The target, a putative pre-16S rRNA nuclease from Levilactobacillus brevis (possibly one domain of it): MKLMGLDVGSRTVGVAVSDALGWTAQGVEIIRINEDEEQFGLDRVGELIASHDVQGFVVGLPKNMNNSLGPRAEASKRYGDMLTARFNLPVDFEDERLTTVEAERMLVEQADTSRRKRKQVIDKLAAGLILQNYLDRHGKLTREK

The starting design, a minibinder of 63 residues: SLEEIFMAFSSEEVAELRRHALNQLELIEELAALGSTPGVEELVREYRERAEFFENILIRKAQ

This is the structural model for those sequences.
């Protein structure tokens, strides 16, 4: 069953896909969106569902700092509701465990010339890491006696 | 064992797993080339190990 992983931001959605056996994930695309204009990129998500034969979603829940239970997690949950409404496929959530990526994002403010390039790579990688963490946990649960 | 699990899949299926690991490794190596940190170096090692694991499975299947 192929899954699509999503890293939902206010201006981008990072997209990853799994293999058919559910063991590996790879980041494949960054979709540009605009939450304020209600442009959520769902048409492009639909194209990627078809081309990759996707059968379900894993949406990252930002567990940033402590004080933000906050707007980004709610936005991600709303995005999941849109996916269910539009595509009628199952949606699950993965608490983000992106410690390495978070550290890299903090370091970006120090590097002038590579900041934009570094951010672009980080954003594409993040969706893949969210989906990979999900697969590692659920693959372990499906590995039975 | 984990190796026994993956030996049960076809070579074509394992090759796709290796390809996915290599695609992610490419992104991580691109990040490292822009300025490597210990955390990024650890991700490079992890994904190299994933890719090598599947490569070794493919080698065993060819014997």
């Amino acid at each position: 069953m192929k899954l699509m992983g999503l890293d939902v931001g206010s201006r981008t959605v990072g997209v990853a896909v799994s293999d058919a056996l559910g063991w590996t994930a790879q980041g494949v695309e960054i979709i540009r969106i605009n939450e304020d204009e209600e442009q959520f990129g769902l048409d492009r998500v639909g194209e990627l569902i078809a081309s990759h034969d996707v059968q379900g979603f894993v949406v990252g829940l930002p567990k940033n700092m402590n004080n933000s239970l906050g707007p980004r997690a709610e936005a991600s949950k709303r995005y999941g509701d849109m996916l269910t409404a539009r595509f009628n496929l199952p949606v699950d959530f993965e608490d983000e465990r992106l410690t390495t990526v978070e550290a890299e994002r903090m370091l970006v403010e120090q590097a002038d010339t590579s900041r934009r390039k570094r951010k672009q790579v980080i954003d594409k990688l993040a969706a893949g890491l969210i989906l990979q963490n999900y697969l590692d946990r659920h693959g372990k649960l499906t590995r039975e006696k | 064992s984990l190796e026994e699990i993956f030996m049960a899949f076809s070579s074509e299926e394992v090759a796709e797993l290796r390809r996915h690991a290599l695609n992610q490794l490419e992104l991580i190596e691109e990040l490292a080339a822009l300025g490597s940190t210990p955390g990024v170096e650890e991700l490079v090692r992890e994904y190299r190990e994933r890719a090598e694991f599947f490569e070794n499975i493919l080698i065993r299947k060819a014997q």

The site on the target had two main parts. One was a stretch of strand and loop from S18 to G27, including the hydrophobic L21 and W23. The other was helical, with the aliphatic V121, I122, L125 and L129 among charged residues such as E104, R118 and D136. The binder's first helix sat by the target's W23, its second ran across both parts, and its third lay mostly against the helical part. All structures and effects on binding described here were computed, and none was measured.

The first variant combined Q24R and L43Q. The binder's Q24 had rested against the target's Q26 and hydrogen-bonded to the backbone of G27, while L43 touched the target's T100 and L129. Computed against the starting design, the pair was strongly negative for binding. No reliable pose emerged, so the new contacts were unknown. Putting a charge and a polar amide near the target's leucines may have been costly.

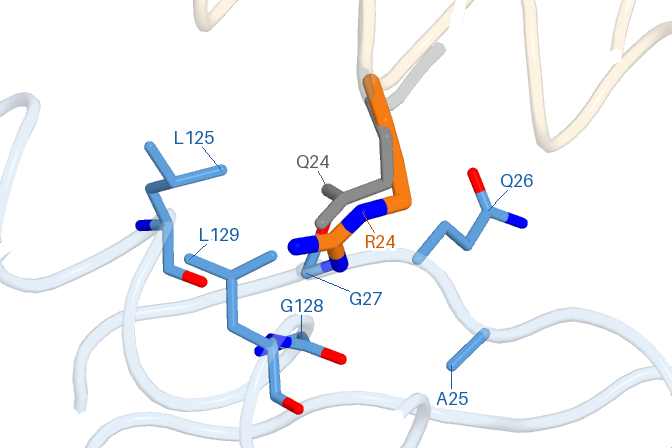
Q24R laid onto the earlier design's pose near the target's Q26, G27 and L125, with the old side chain gray, the new one orange and target residues blue. Dashes in these pictures mark polar contacts in a single prediction; some don't hold up in repeat predictions, and the text doesn't count them.

Next came L31F and R50N. L31 had lain against the target's R118 and I122, and R50 had touched its Q132 and formed a salt bridge with D136. What these changes produced was much weaker predicted binding, with no dependable placement of the binder. Phenylalanine may have fitted poorly in leucine's space, and the short, neutral asparagine could not supply a salt bridge.

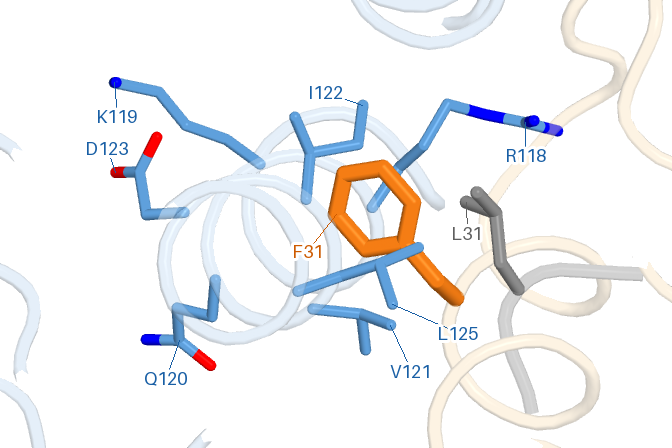
L31F laid onto the earlier design's pose, with the target's R118, V121, I122 and L125.

F6W and Y47R replaced aromatic residues that had contacted the target's W23 and L129, respectively. In this binder, they reduced predicted binding. W6 kept the contact with W23 and also reached the target's L141, but R47 only grazed L129 and Q132, and the binder's Q24 lost its hydrogen bond. Trading a ring for a charge beside a leucine plausibly outweighed any gain from tryptophan.

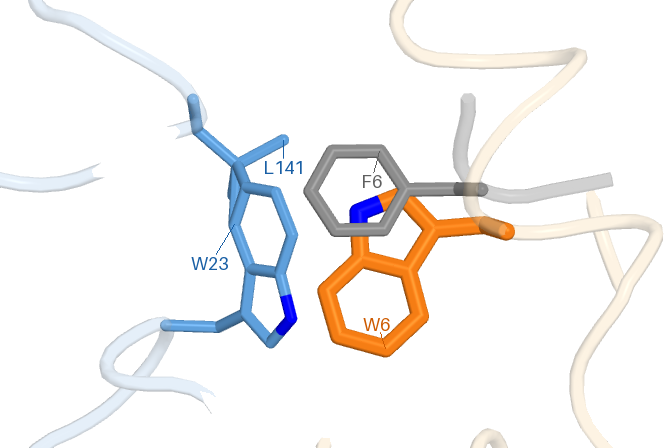
F6W beside the target's W23 and L141.

L43R and Y47H changed both of the binder residues that had rested on the target's L129. With this pair, predicted binding suffered. R43 hydrogen-bonded to the target's T100 and N133 but left L129, which H47 scarcely reached. The new hydrogen bonds apparently did not repay the loss of hydrophobic cover.

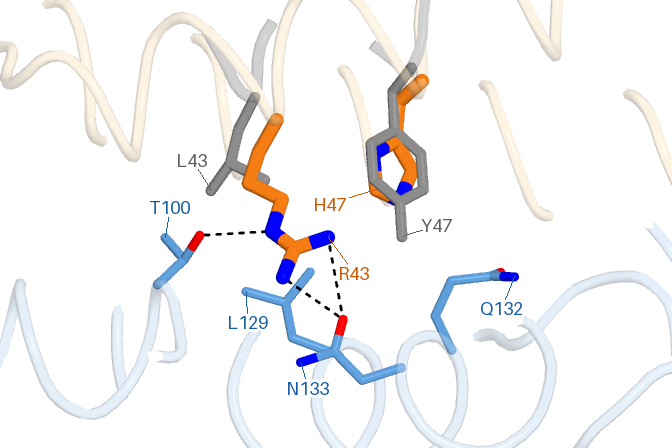
L43R and Y47H with the target's T100, L129, Q132 and N133.

Another variant joined F6L, L31K and L34M. F6 had touched the target's W23, L31 its R118 and I122, and L34 its K117 and R118, with a backbone hydrogen bond to R118. Against the best design so far, still the starting one, the computed effect was sharply negative for binding. The pose was uncertain. Lysine beside the positive R118 and the nonpolar I122 was a plausible cause, though the three changes could not be separated.

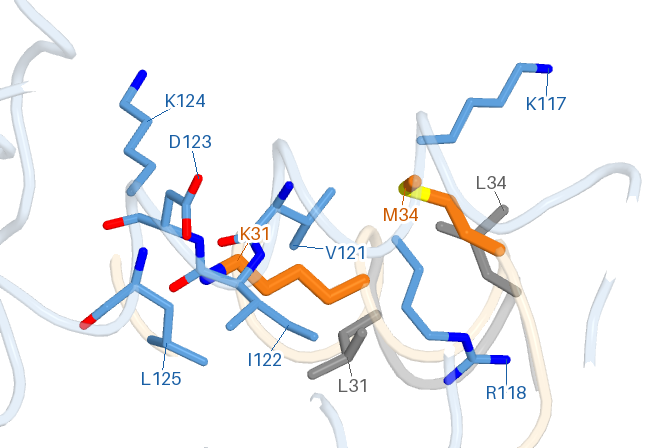
L31K and L34M laid onto the earlier design's pose near the target's K117, R118 and I122.

L27Y and L43S altered a leucine lying against the target's K124 and L125, and another against its T100 and L129. The result was far weaker predicted binding, and no trustworthy pose. Tyrosine may have crowded the target's helix, while serine offered little nonpolar surface in leucine's place.

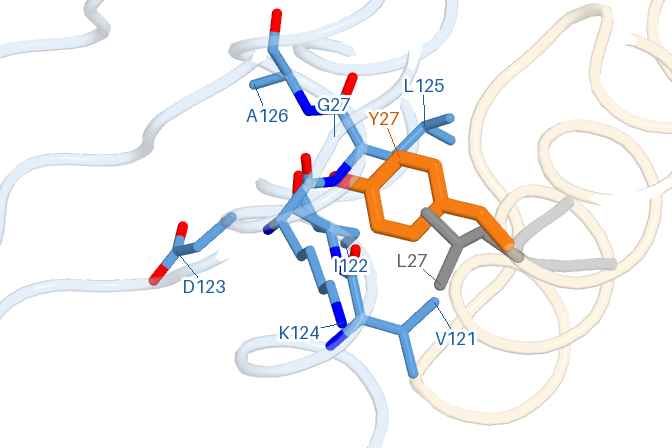
L27Y laid onto the earlier design's pose, with the target's V121, K124 and L125.

E16F, H20Y and L27M all fell on the second helix. E16 had touched the target's D19, and L27 its K124 and L125. H20 had nestled among the target's S18, D19, T24 and Q26, hydrogen-bonding to the latter two. Together the changes greatly reduced predicted binding and left the binder's position unresolved. Two large rings may have been too much for this polar patch.

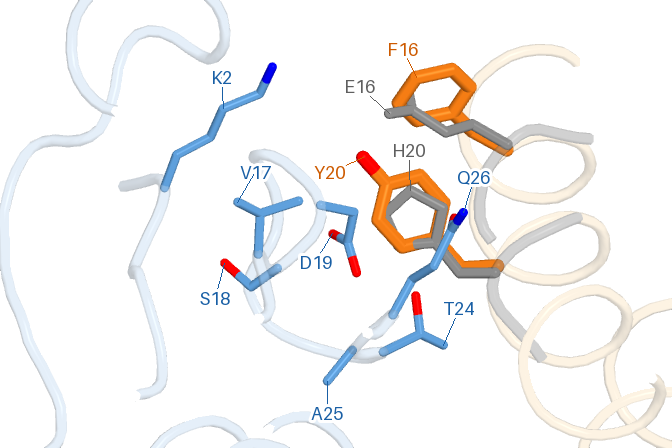
H20Y and E16F near the target's S18, D19, T24 and Q26.

F6N and L34V put smaller side chains where the binder had met the target's W23 and its K117 and R118. Here modelled binding suffered. N6 made no lasting contact, although the binder's I5 and F54 now touched W23. V34 kept only its packing against R118, without the backbone hydrogen bond. Both replacements probably covered their partners less well.

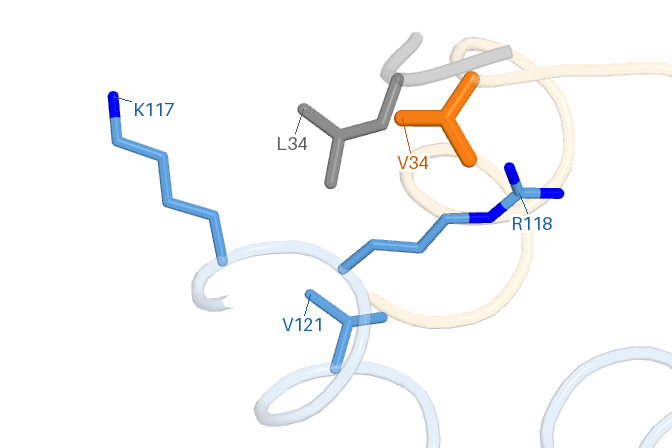
L34V with the target's K117, R118 and V121.

Y47W and R50E changed the third helix, where Y47 had contacted the target's L129 and R50 had paired with its D136. Compared with the best design so far, they were computed to be very unfavorable for binding. No credible pose was found. Glutamate facing aspartate would turn attraction into repulsion, although the bulkier tryptophan may also have contributed.

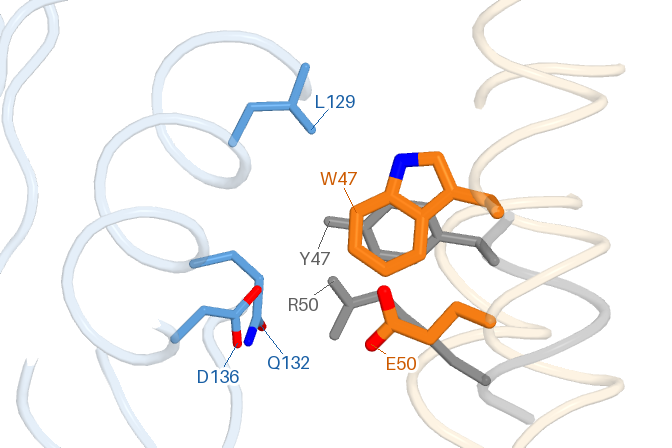
Y47W and R50E near the target's L129, Q132 and D136.

E16Q and L27F removed a charge beside the target's D19 and enlarged the residue against its K124 and L125. They produced much weaker predicted binding, without a settled pose. Since tyrosine and methionine at position 27 had fared similarly, leucine's shape may have mattered there, but each had come with other changes.

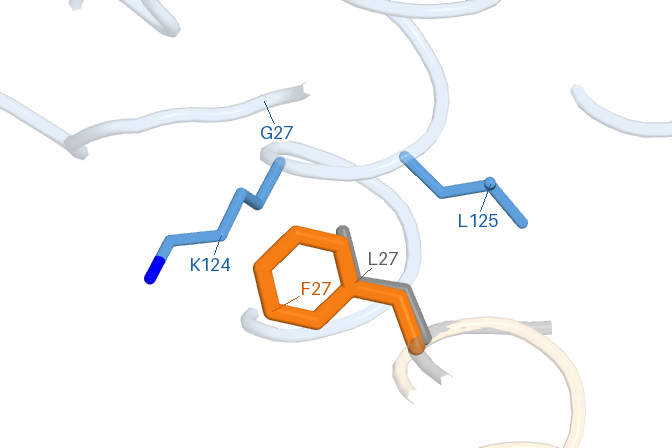
L27F beside the target's G27, K124 and L125.

L31I and V40Q replaced residues that had touched the target's R118 and I122, and its E104, respectively. In this binder, the pair cut predicted binding sharply, and no convincing pose remained to explain why. Isoleucine branches closer to the backbone than leucine and may have packed differently, or the longer, polar glutamine may have fitted badly.

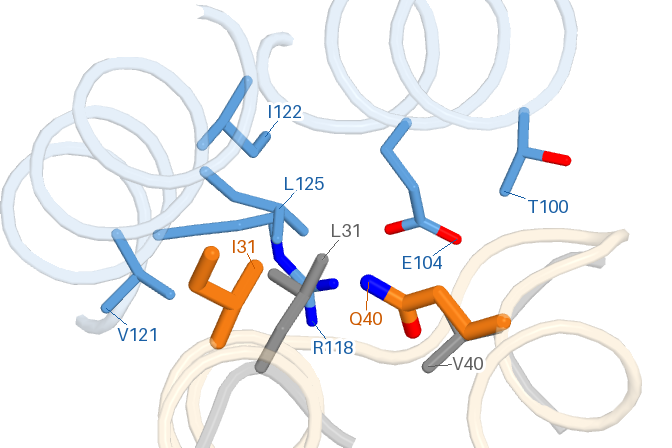
L31I and V40Q laid onto the earlier design's pose near the target's E104, R118 and I122.

L34Q and F54K affected opposite ends of the site: L34 had leaned on the target's K117 and R118, and F54 on its T24. Predicted binding suffered heavily, and the binder could not be placed with any certainty. Both changes gave up nonpolar surface, which may have mattered because lysine and arginine stems and threonine's methyl group can all support hydrophobic packing.

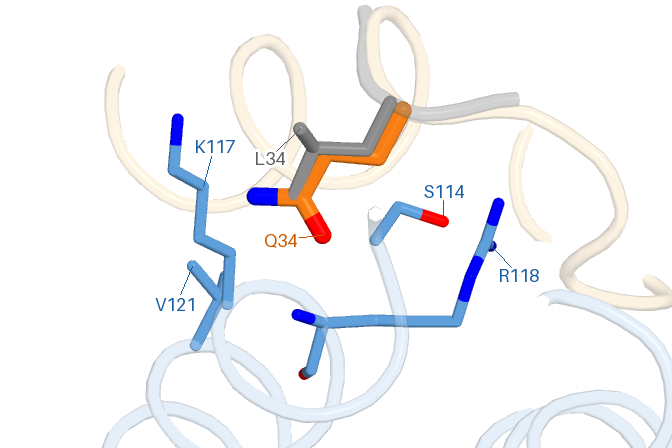
L34Q laid onto the earlier design's pose, with the target's K117, R118 and V121.

F9Y and E52R came next. F9, in the loop after the first helix, had touched the target's L21, while E52 on the third helix had no regular contact with the target. Computed against the best design so far, the pair was positive for binding, and both changes were carried forward. Y9 kept L21 and added packing and a hydrogen bond with the target's W23, while R52 stayed out of contact. Keeping the ring while adding a hydroxyl was the likelier source of the gain, though an indirect effect of the charge reversal was possible.

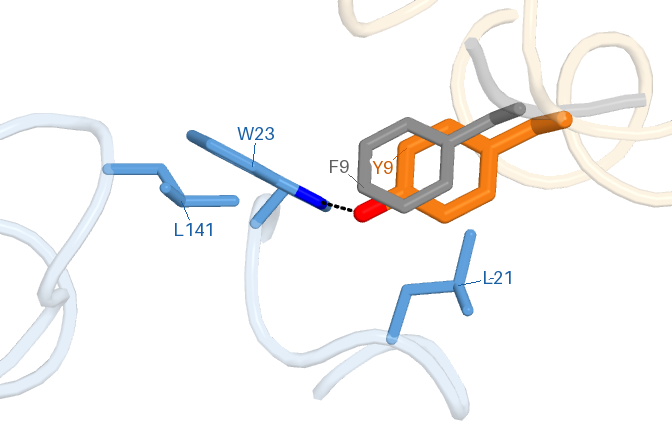
F9Y with the target's L21, W23 and L141.

On that new background came H20N, Q24M and G35W. H20 had touched the target's V17 to D19, T24 and Q26, with a hydrogen bond to Q26. Q24 had contacted the target's Q26 and L125 and bonded to the backbone of G27, and the loop residue G35 had made a backbone hydrogen bond to the target's R118. What the three produced was tighter predicted binding, and all were kept.

N20 hydrogen-bonded to the target's T24 and packed against T24, A25 and Q26. M24 gave up the bond to G27 but lay against the target's A25, Q26, L125, G128 and L129, and W35 rested on its R118. Methionine, flexible and uncharged, probably suited this largely nonpolar hollow better than arginine had, although no single change could be credited.

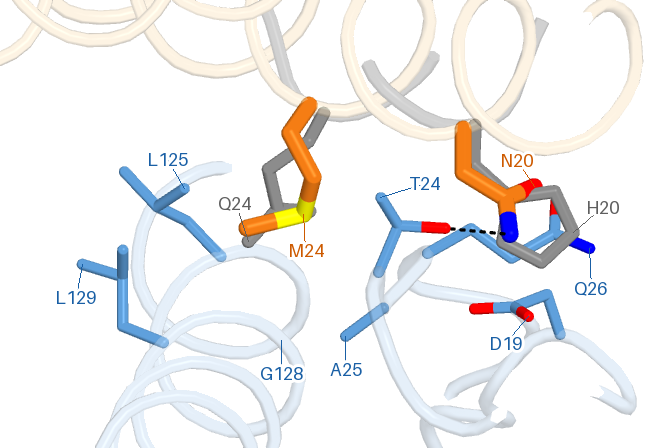
H20N and Q24M among the target's T24, A25, Q26, L125, G128 and L129.

N23Q and W35R followed. The binder's N23 had hydrogen-bonded to the target's Q26, and W35 had lain on its R118. In this binder, the changes boosted predicted binding, giving a new best design so far. Q23 packed against the target's Q26 and G27 and bonded to the backbone of G27, while R35 touched the target's L107. Glutamine's extra length seemingly recovered the backbone partner that position 24 had released, and arginine's stem may have added useful packing.

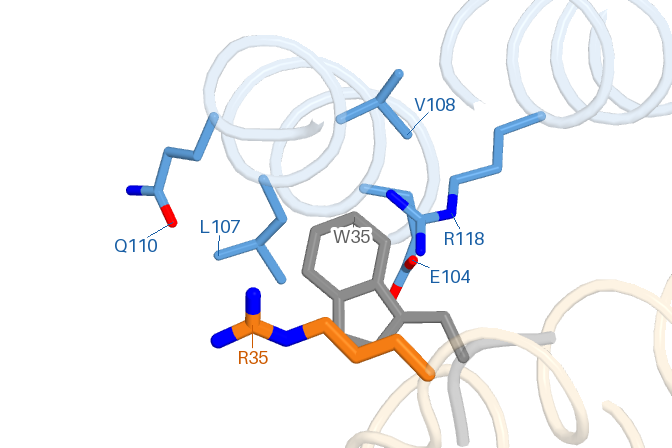
W35R near the target's E104, L107 and R118.

F6A and A21T changed a binder residue that had touched the target's W23 and one with no consistent contact. With these, predicted binding declined. A6 no longer reached the target, and T21 only brushed its T24. The binder's N20 and Q23 also lost packing against the target's A25 and G27. Removing the ring beside W23 was the likeliest cause.

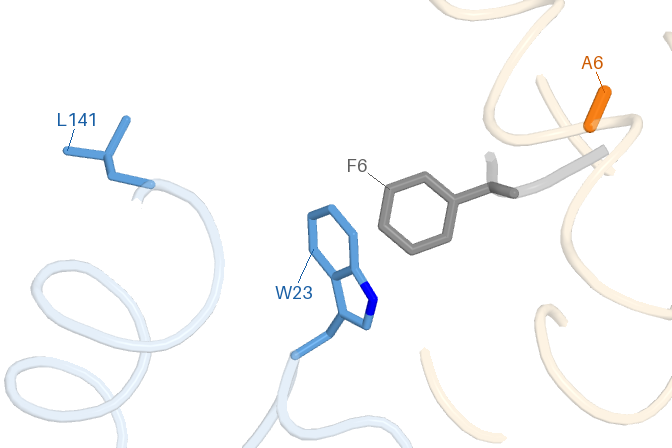
F6A beside the target's W23 and L141.

L31Y, R35A and R50I replaced residues that had contacted the target's I122, its L107, and its Q132 and D136, respectively. Computed against the best design so far, the combination was negative for binding. Y31 spread across the target's E104, I122 and L125, but A35 hardly touched E104 and I50 made no sustained contact. Losing the salt bridge and the L107 contact may have outweighed the tyrosine's wider reach.

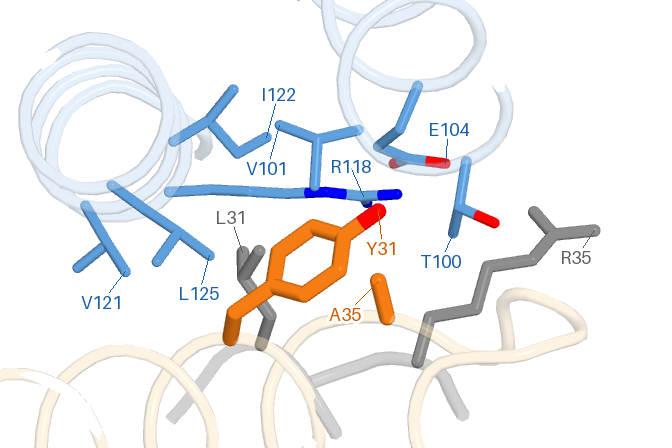
L31Y and R35A with the target's E104, R118, I122 and L125.

F6A was also tried with R35G and G39E. F6 had rested on the target's W23 and R35 on its L107, while G39 had only skimmed its T100. The changes produced weaker predicted binding. A6 again lost contact, G35 exchanged L107 for a backbone hydrogen bond to the target's R118, and E39 sat near the target's like-charged E104. Lost packing and repulsion could both have played a part.

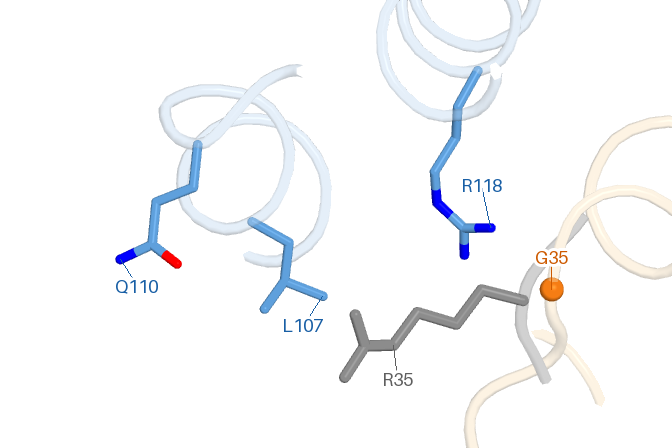
R35G near the target's L107, Q110 and R118.

The best design overall carried F9Y, H20N, N23Q, Q24M, G35R and E52R. It had a confidently modelled interface and was predicted to bind far better than the starting design.

Its sequence: SLEEIFMAYSSEEVAELRRNALQMLELIEELAALRSTPGVEELVREYRERARFFENILIRKAQ

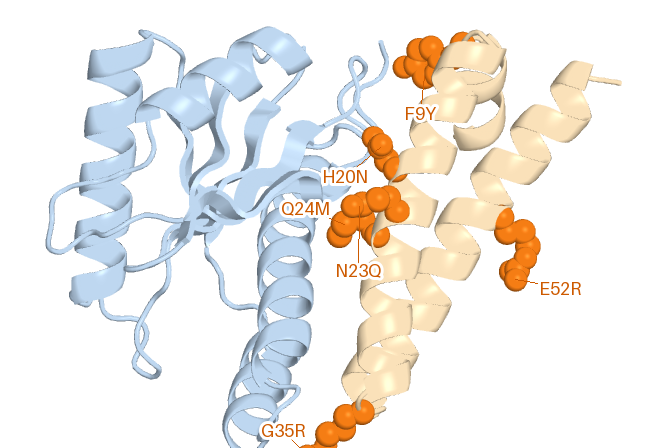
The whole final complex, with the target pale blue, the binder pale orange and side chains that differ from the start as orange spheres.

Because the changes were always tested in groups, the preferences at single positions are inferences. Against the target's L21 and W23, the predictions favor aromatic rings at binder positions 6 and 9, with tyrosine at 9 adding a hydrogen bond. Along the target's T24 to G27, they favor amides that reach hydrogen-bond partners, asparagine at 20 and glutamine at 23, with phenylalanine retained at 54. Over the target's helical face, they favor methionine at 24, leucines at 27, 31, 34 and 43, valine at 40 and tyrosine at 47. Arginine suits position 50, opposite the target's D136, and appears to suit position 35, beside its L107.

The predictions disfavor shrinking the side chain at binder position 6, reshaping the leucines at 27 and 31, making the residues that cover the target's L129 more polar, and adding negative charge beside its E104 or D136. The designs that fared best kept most of the existing hydrophobic packing and the salt bridge, and added close-fitting contacts around them.